# Reading a Nanobody Interface One Side Chain at a Time

## The starting design and how it sits

The target is an ATP-binding protein from a Cyclobacteriaceae bacterium, and the sequence shown may be only one domain of it. The binder is a nanobody, a single antibody domain that reaches its target mainly through three loops, CDR1, CDR2 and CDR3. Both chains are numbered sequentially from their first residue, so the nanobody numbers do not follow an antibody scheme.

Target sequence: MKNSIQISCKRQNLKDVRKFVASNLEQTKLTAVDINALILAVDEVCANVIIHSNKCDENQKLEVFAELKKEEVIFEVIDNGLGYDLRKHEAPNLKDIVKAKRKGGVGLLLVQKIMDEIDFVPYNKGHIIRLVKHI

Starting nanobody: QVQLVESGGGSVQAGGSLRLSCAASGVTDGIDFMGWFRQAPGKQREFVAAIRVGFGVTYYADSVKGRFTITRDNAKNTMYLQMDSLKPEDTAVYYCNAQEILRGSGSEQYWGQGTQVTVSS

Predicted complex (target, then binder):
Amino acid sequence: MKNSIQISCKRQNLKDVRKFVASNLEQTKLTAVDINALILAVDEVCANVIIHSNKCDENQKLEVFAELKKEEVIFEVIDNGLGYDLRKHEAPNLKDIVKAKRKGGVGLLLVQKIMDEIDFVPYNKGHIIRLVKHI
Amino acid sequence: QVQLVESGGGSVQAGGSLRLSCAASGVTDGIDFMGWFRQAPGKQREFVAAIRVGFGVTYYADSVKGRFTITRDNAKNTMYLQMDSLKPEDTAVYYCNAQEILRGSGSEQYWGQGTQVTVSS
């Protein structure tokens, strides 16, 4: 099963991404806890693309792809100008998170704990962020 | 391995049209993107258009939006670029490209030999 959604790069449109993720997981055997974790992970990646990409403004599009396979679910996030690489992001320790109250850093660490695999692949001037969860 | 063969290049007057084709053969099941890049003399290779295989979502460089249309025939593993309202600035060698995303953040890219498009004033 393959589906996609395209939204303009605005934080207020993330509710549509969350609904999209939920709908693609509806037919799976995942628990509600696992489904909510996956929604959170995809939402956090999209939010970070919107916040940190120089090319993701209201005139640009953010795209999310979903593929449901027999033993895994795959989500891909693409924009035209993203350059943010989660693999190069230093994971903050818990003490620094509490003191700094950094929102983006904590969320990306949670994505790394939720997903079984995160791939960053360049395409043109942007990146494809692929999130894989075994089911 | 994937082999890509372009066809359809040529010379036209400004305002004319051309249709490029790219036939893919070999082990094509893993291809995630197919697209077109171009390179004019003395310039860097630049993105023209792409299609997300299996989803049908298309992408265009700003310079070609509204004039070029990318399509794919899944049964033939063939991608097309319809180029309308051609301008002298579109003169370049056009390359078909395919990309497979690999686990571990790798990728495999395949390129055709290129086909010349020349647009005269």

Every structure and every ranking described here comes from a structure prediction model, and none has been tested by experiment.

In the modelled complex, the nanobody lies across neighboring strands of the target. CDR2 covers one side. There the binder's F55 rests against the target's K2, N3, F65 and A66, V57 also meets F65, and Y59 hydrogen-bonds to E63. The binder's R52 forms a salt bridge with the target's E76, although it also lies near R130, which carries the same charge.

CDR1 and CDR3 cover the other side. The binder's F33 packs against the target's I78, Y123 and I128, while I101 meets V121, I128 and R130. D32 pairs with the target's R130 but lies close to the like-charged E76. R103 forms salt bridges with the target's E72 and E117. Further along CDR3, the backbones of G104 and S105 hydrogen-bond to D119, and the side chains of Q99 and S105 hydrogen-bond to the backbone of P122 and F120 respectively.

The site is therefore mixed: greasy and aromatic patches, several acids, and a stretch of exposed backbone. Each swap below is made on the parent sequence, meaning the best-ranked design up to that point.

## A50→L

A50 is a small CDR2 residue that packs against the target's Y123. Leucine is also nonpolar, but considerably larger. The leucine design ranks worse than the starting design, so the parent sequence keeps A50. The model finds no placement of the new complex that it trusts, which leaves no new contacts to interpret. One plausible reading is that the space beside Y123 suits a small side chain better than a bulky one.

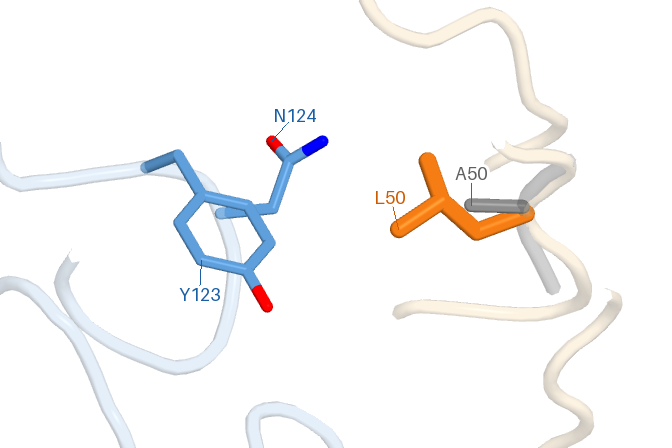
The A50→L swap, with the old side chain in gray, the new one in orange, and target residues Y123 and N124 in blue. Throughout, dashed lines are the polar contacts of just the one model drawn; the text counts only contacts that most of the models share.

## F33→I

F33, in CDR1, packs against the target's I78, Y123 and I128. Isoleucine replaces its flat aromatic ring with a smaller, branched, equally nonpolar side chain. This design ranks better, and I33 enters the parent sequence. The new residue still packs against Y123 and I128 but no longer touches I78, so the gain does not come from a wider set of contacts. A more compact greasy side chain may simply fit better here.

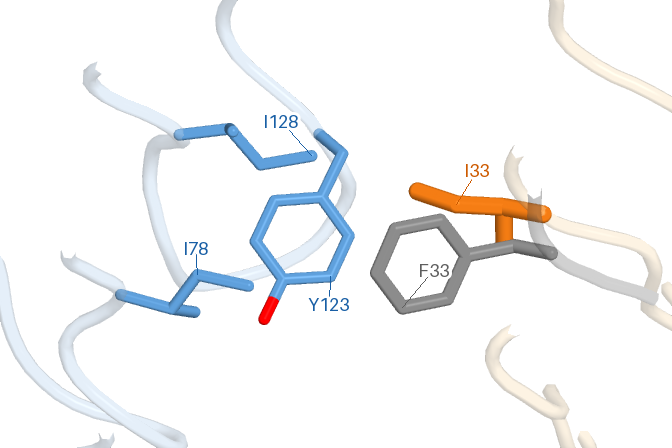
The F33→I swap in CDR1, shown with target residues I78, Y123 and I128.

## G106→T

G106 lies in CDR3, next to S105, and makes no steady contact with the target. Threonine adds a small side chain with both a methyl and a hydroxyl group. Predicted affinity increases, and T106 joins I33 in the parent sequence. The threonine itself makes only faint contact with the target's V121. Elsewhere, the binder's R103 moves out of the neighborhood of the like-charged R130, while R52 comes close to that same residue. These changes pull in opposite directions, and the contacts do not clearly explain the improvement.

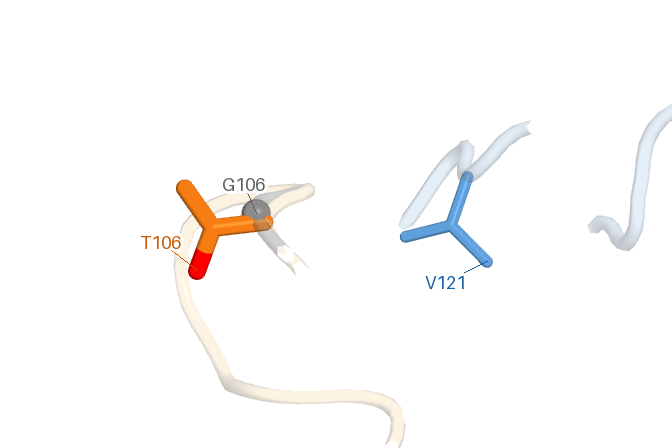
The G106→T swap in CDR3, shown with target residue V121.

## S105→N

S105 is tied to the target in more than one way. Its backbone hydrogen-bonds to D119, its side chain hydrogen-bonds to the backbone of F120, and it packs against F120. Asparagine is also polar and able to hydrogen-bond, but larger. By the model, this design is far less likely to bind, and the parent sequence keeps S105. No dependable pose emerges for the asparagine. Since polarity is retained, the added size is a reasonable suspect.

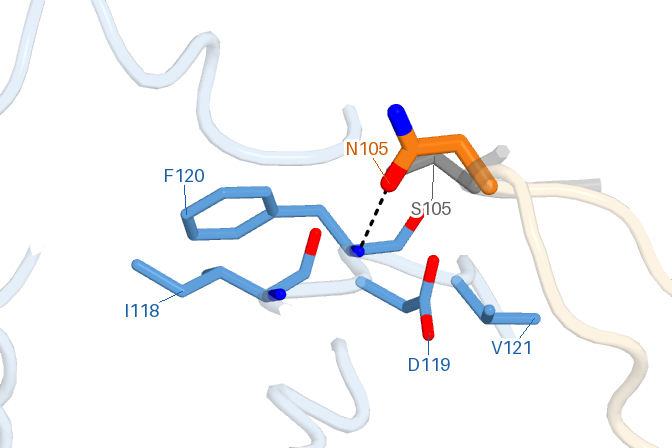
The S105→N swap in CDR3, shown with target residues I118, D119, F120 and V121.

## I33→F

This swap returns position 33 to phenylalanine, now with T106 present. In the parent sequence, I33 packs against the target's Y123. The phenylalanine design ranks worse, so I33 stays. F33 touches both Y123 and I128, which is more than I33 did. Meanwhile, the binder's F37 loses its packing on Y123 and N124, and N97 loses its hydrogen bond to Y123. The preference for isoleucine thus holds with either residue at 106, and it again fits the idea that a smaller nonpolar side chain suits this spot.

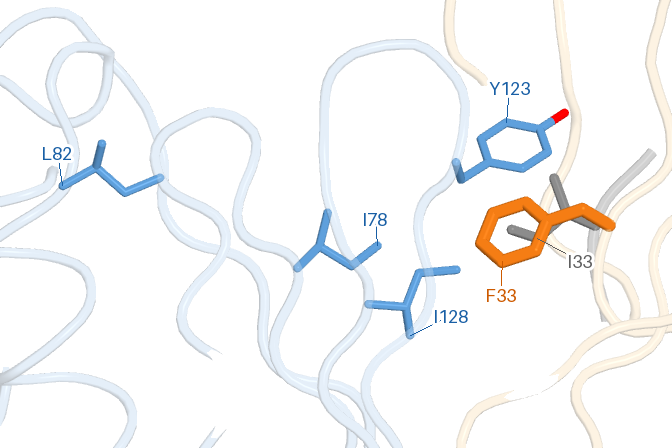
The I33→F swap in CDR1, shown with target residues I78, L82, Y123 and I128.

## R52→H

R52, in CDR2, packs against the target's F65 and forms a salt bridge with E76, while lying near the like-charged R130. Histidine is shorter and mostly uncharged at neutral pH. The calculation strongly disfavors the swap, and R52 remains in the parent sequence. The model offers no pose for H52 that can be relied on. The likely cost is the full positive charge that answers E76, which appears to outweigh any relief from being near R130.

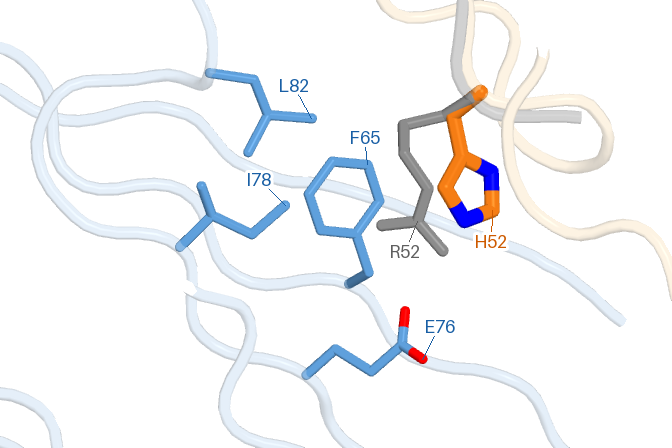
The R52→H swap, with the variant laid onto the earlier design's pose and target residues F65, E76, I78 and L82 shown.

## G54→D

G54 sits beside F55 in CDR2 and only grazes the target's K2. Aspartate brings a side chain where there was none, along with a negative charge that could in principle attract the lysine. This design ranks far worse than the parent sequence, which keeps G54. The predicted complex is too uncertain to show where D54 would go. Opposite charge near K2 is evidently not enough in the model, though the contacts do not say why.

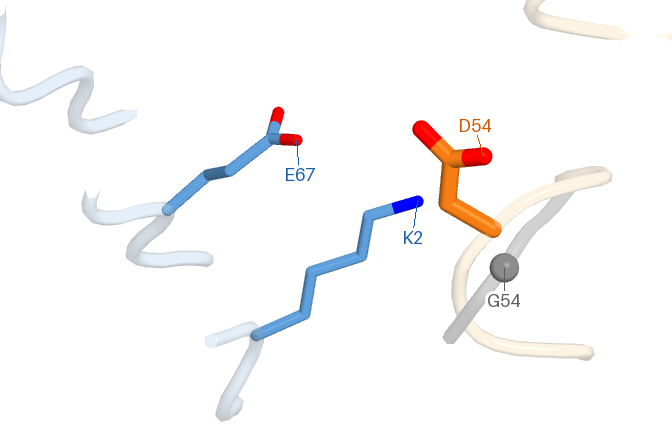
The G54→D swap in CDR2, shown with target residues K2 and E67.

## Y59→R

Y59, in CDR2, hydrogen-bonds to the target's E63 and packs against E63, G81 and L82. Arginine exchanges the aromatic ring for a long, flexible, positively charged chain that might pair with the acid. Predicted affinity decreases sharply, and Y59 stays. The arginine has no trustworthy position in the model. A charge suited to E63 does not seem to make up for the tyrosine's mix of ring and hydroxyl.

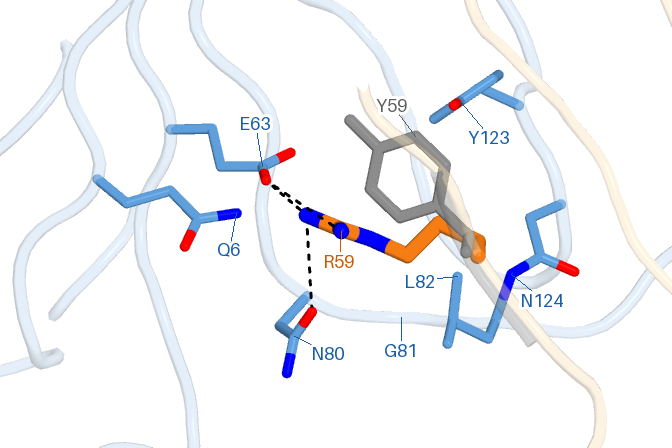
The Y59→R swap in CDR2, shown with target residues Q6, E63, N80, G81, L82, Y123 and N124.

## Y59→F

The same tyrosine, with the same contacts to E63, G81 and L82, is now changed to phenylalanine. This is a narrow test: the ring remains and only the hydroxyl goes. The design is far less likely to bind, by the model, and the parent sequence is unchanged. Again, no settled pose is available. Because the hydroxyl is the only group removed, the loss of its hydrogen bond to E63 is the natural explanation.

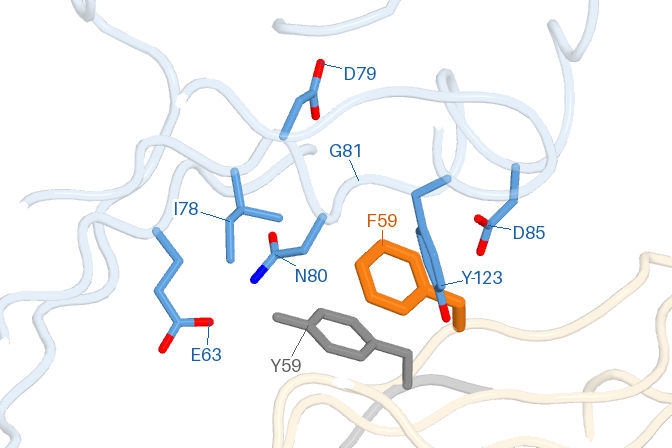
The Y59→F swap in CDR2, shown with target residues E63, I78, D79, N80, G81, D85 and Y123.

## Y59→I

Isoleucine at position 59 removes both the ring and the hydroxyl that serve the contacts with the target's E63, G81 and L82, leaving a compact nonpolar side chain. The calculation disfavors this design by a large margin, so Y59 is retained. The model cannot place I59 with any assurance. As with phenylalanine, a purely nonpolar residue has no means of hydrogen-bonding to E63 through its side chain.

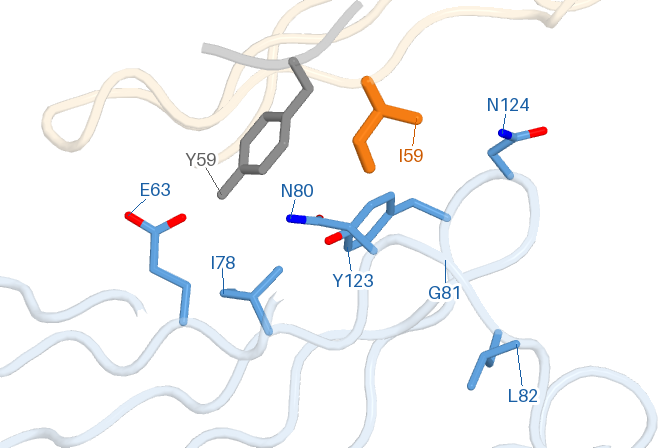
The Y59→I swap in CDR2, shown with target residues E63, I78, N80, G81, L82, Y123 and N124.

## I33→T

I33 packs against the target's Y123. Threonine is also branched and somewhat smaller, but it carries a hydroxyl group in place of part of the greasy surface. The threonine design ranks far below the parent sequence, and I33 stays in place. No reliable contacts can be read for T33. The result suggests that position 33 needs a fully nonpolar side chain as well as a moderate size.

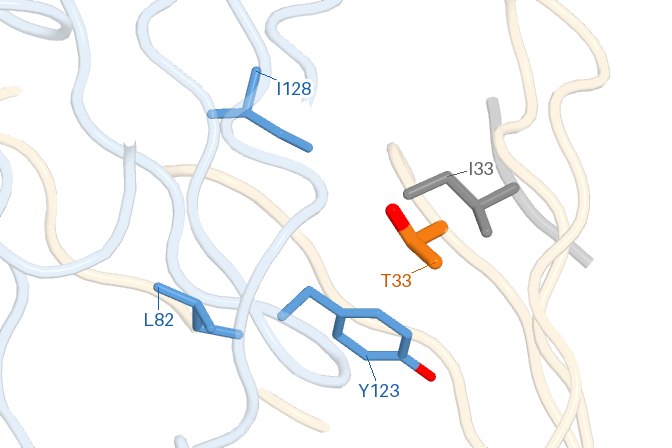
The I33→T swap in CDR1, shown with target residues L82, Y123 and I128.

## I101→E

I101, in CDR3, packs against the target's V121, I128 and R130. Glutamate replaces its nonpolar surface with a negative charge, which could attract R130 but has little to offer V121 or I128. Predicted affinity falls steeply, and I101 is kept. The model does not commit to a position for E101. Placing a charge against two greasy residues is the probable cost.

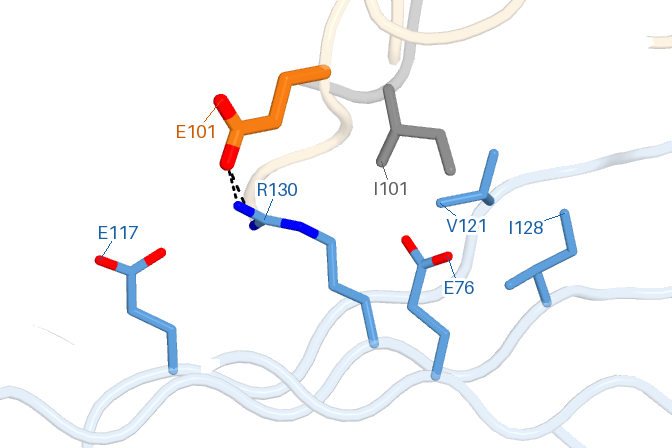
The I101→E swap in CDR3, shown with target residues E76, E117, V121, I128 and R130.

## S105→G

S105 has a backbone hydrogen bond to the target's D119, a side-chain hydrogen bond to the backbone of F120, and packing against F120. Glycine keeps the backbone but removes the side chain. This design ranks far worse, and S105 remains. G105 lies only loosely against D119, F120, V121 and P122, with neither hydrogen bond retained. Nearby, the binder's I101 loses its packing on I128, and D32 is no longer close to the like-charged E76. The missing hydroxyl is a likely contributor.

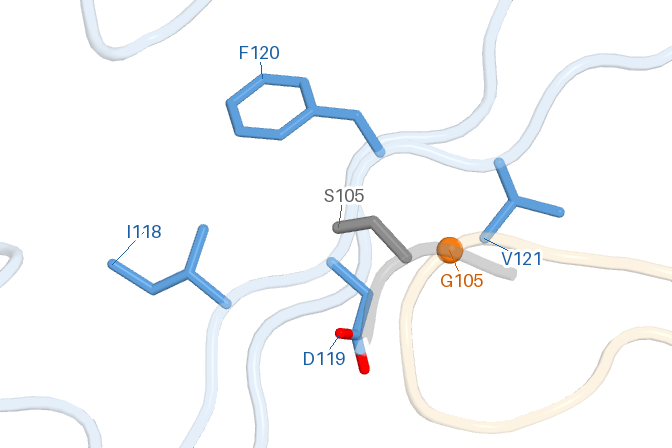
The S105→G swap in CDR3, shown with target residues I118, D119, F120 and V121.

## S105→V

Valine gives position 105 a side chain again, but one that is nonpolar and somewhat larger than serine. The contacts at stake are the same: the hydrogen bonds to D119 and F120 and the packing on F120. By the model, this design is much less likely to bind, and the parent sequence holds. V105 has no convincing pose. Valine's side chain cannot hydrogen-bond to the backbone of F120, which probably matters here.

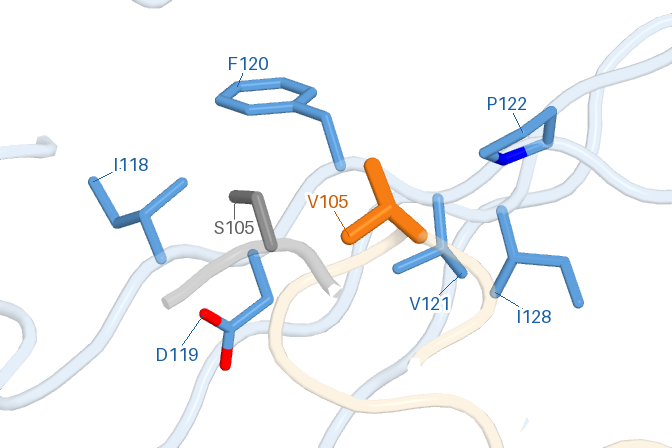
The S105→V swap, with the variant laid onto the earlier design's pose and target residues I118, D119, F120, V121, P122 and I128 shown.

## G54→F

At G54, which only skims the target's K2, phenylalanine introduces a large aromatic side chain. The calculation strongly disfavors it, and the glycine stays. Where F54 would lie is left unresolved. Aspartate and phenylalanine differ greatly in charge and size, yet both fare badly here, so the position may tolerate side chains poorly in general.

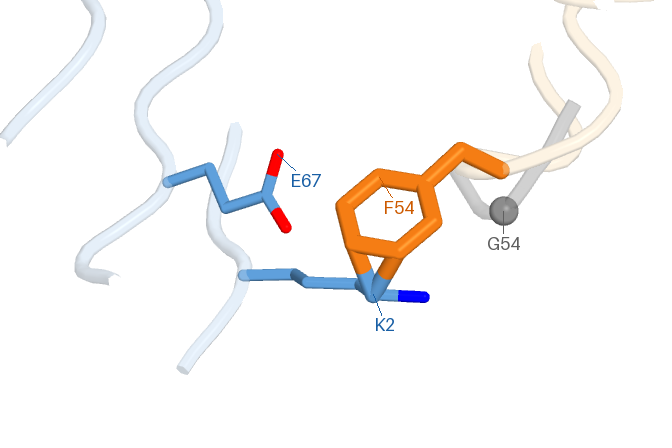
The G54→F swap in CDR2, shown with target residues K2 and E67.

## F55→A

F55, in CDR2, packs against the target's K2, N3, F65 and A66. Alanine cuts the side chain back to a single methyl group. The design ranks far worse than the parent sequence, which keeps F55. The model gives no firm placement for the shortened residue. Losing a large aromatic surface that covers this corner of the target is the simplest explanation.

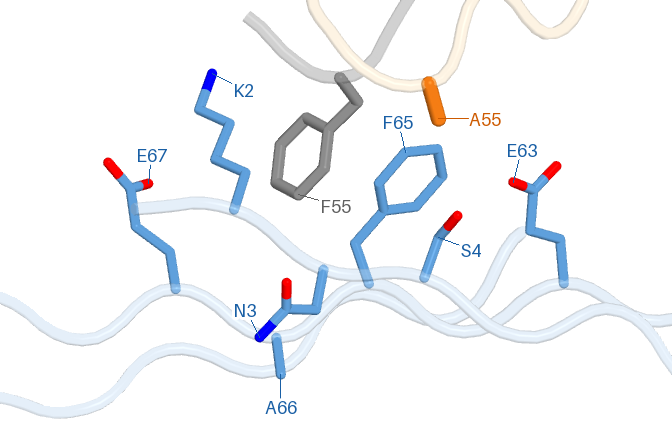
The F55→A swap in CDR2, shown with target residues K2, N3, S4, E63, F65, A66 and E67.

## N97→V

N97, near the start of CDR3, hydrogen-bonds to the target's Y123. Valine is nonpolar and offers no side-chain hydrogen bond. Predicted affinity drops by a wide margin, and N97 is retained. The model reaches no clear answer about how V97 would sit. Loss of polarity may be part of the cause, though the contacts cannot confirm it.

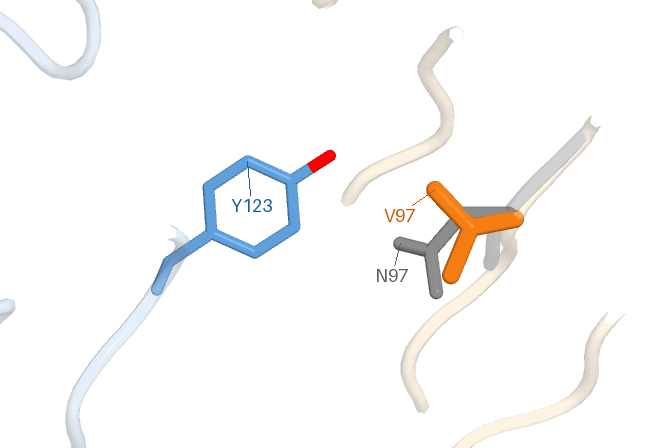
The N97→V swap, with the variant laid onto the earlier design's pose and target residue Y123 shown.

## Q99→F

Q99, in CDR3, hydrogen-bonds through its side chain to the backbone of the target's P122 and packs against Y123. Phenylalanine gives up that hydrogen bond in exchange for an aromatic ring. This design ranks better than the parent sequence, and F99 is carried forward. The new side chain packs against V121 as well as Y123, so added nonpolar contact plausibly repays the lost hydrogen bond.

The binder's F37 also loses its contacts with Y123 and N124, and N97 loses its hydrogen bond to Y123. The same losses accompanied the lower-ranked I33→F design, so they do not decide the ranking by themselves.

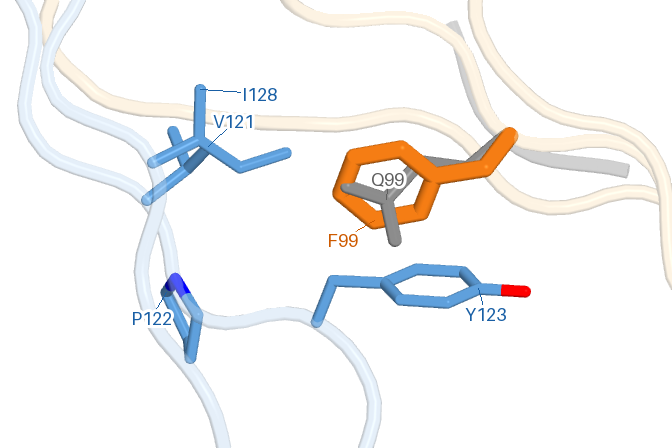
The Q99→F swap in CDR3, shown with target residues V121, P122, Y123 and I128.

## The best design

The overall best is this last design, which differs from the start by F33→I, G106→T and Q99→F. It ranks far better than the starting design, and the model is confident in its interface.

Final nanobody: QVQLVESGGGSVQAGGSLRLSCAASGVTDGIDIMGWFRQAPGKQREFVAAIRVGFGVTYYADSVKGRFTITRDNAKNTMYLQMDSLKPEDTAVYYCNAFEILRGSTSEQYWGQGTQVTVSS

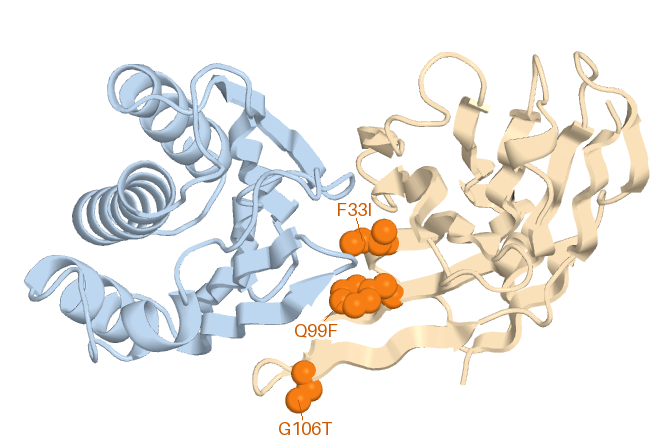
The whole final complex, with the target in pale blue, the binder in pale orange, and the side chains that differ from the start as orange spheres.

## What this target wants from a binder

The predictions favor a binder that matches each part of this mixed surface with its own chemistry. Around the target's V121, Y123 and I128, they favor nonpolar side chains: isoleucine at binder position 33, phenylalanine at 99 and isoleucine at 101. Size matters as well as greasiness. At 33, isoleucine outranks phenylalanine and threonine falls far behind, while at 50 alanine is preferred to leucine.

Across the CDR2 side, F55 supplies a broad aromatic surface for K2, N3, F65 and A66, and alanine is a poor substitute. Y59 appears to need both its ring and its hydroxyl beside E63, since arginine, phenylalanine and isoleucine all rank far lower. R52 seems valued for the positive charge it presents to E76. G54 is best left as glycine.

Along the target's D119 and F120, the predictions favor serine at 105, small and able to hydrogen-bond through its side chain. Asparagine, glycine and valine each lack one of those features. The backbone of the neighboring G104 also bonds to D119, and R103 pairs with E117, but neither position was varied, so their importance is inferred from contacts alone.

Some lessons are less certain. Threonine at 106 helps in the model for reasons the contacts leave unclear. Asparagine at 97 is strongly preferred to valine, yet its hydrogen bond to Y123 is absent when F99 is introduced, so that bond may not be what matters most. The gains at 33, 106 and 99 were found in sequence, and only the one at 33 was checked again after a later change.

What the predictions advise against is a charge facing the greasy patch, extra bulk at 50, any side chain tried at 54, and the loss of the hydroxyl groups at 59 and 105.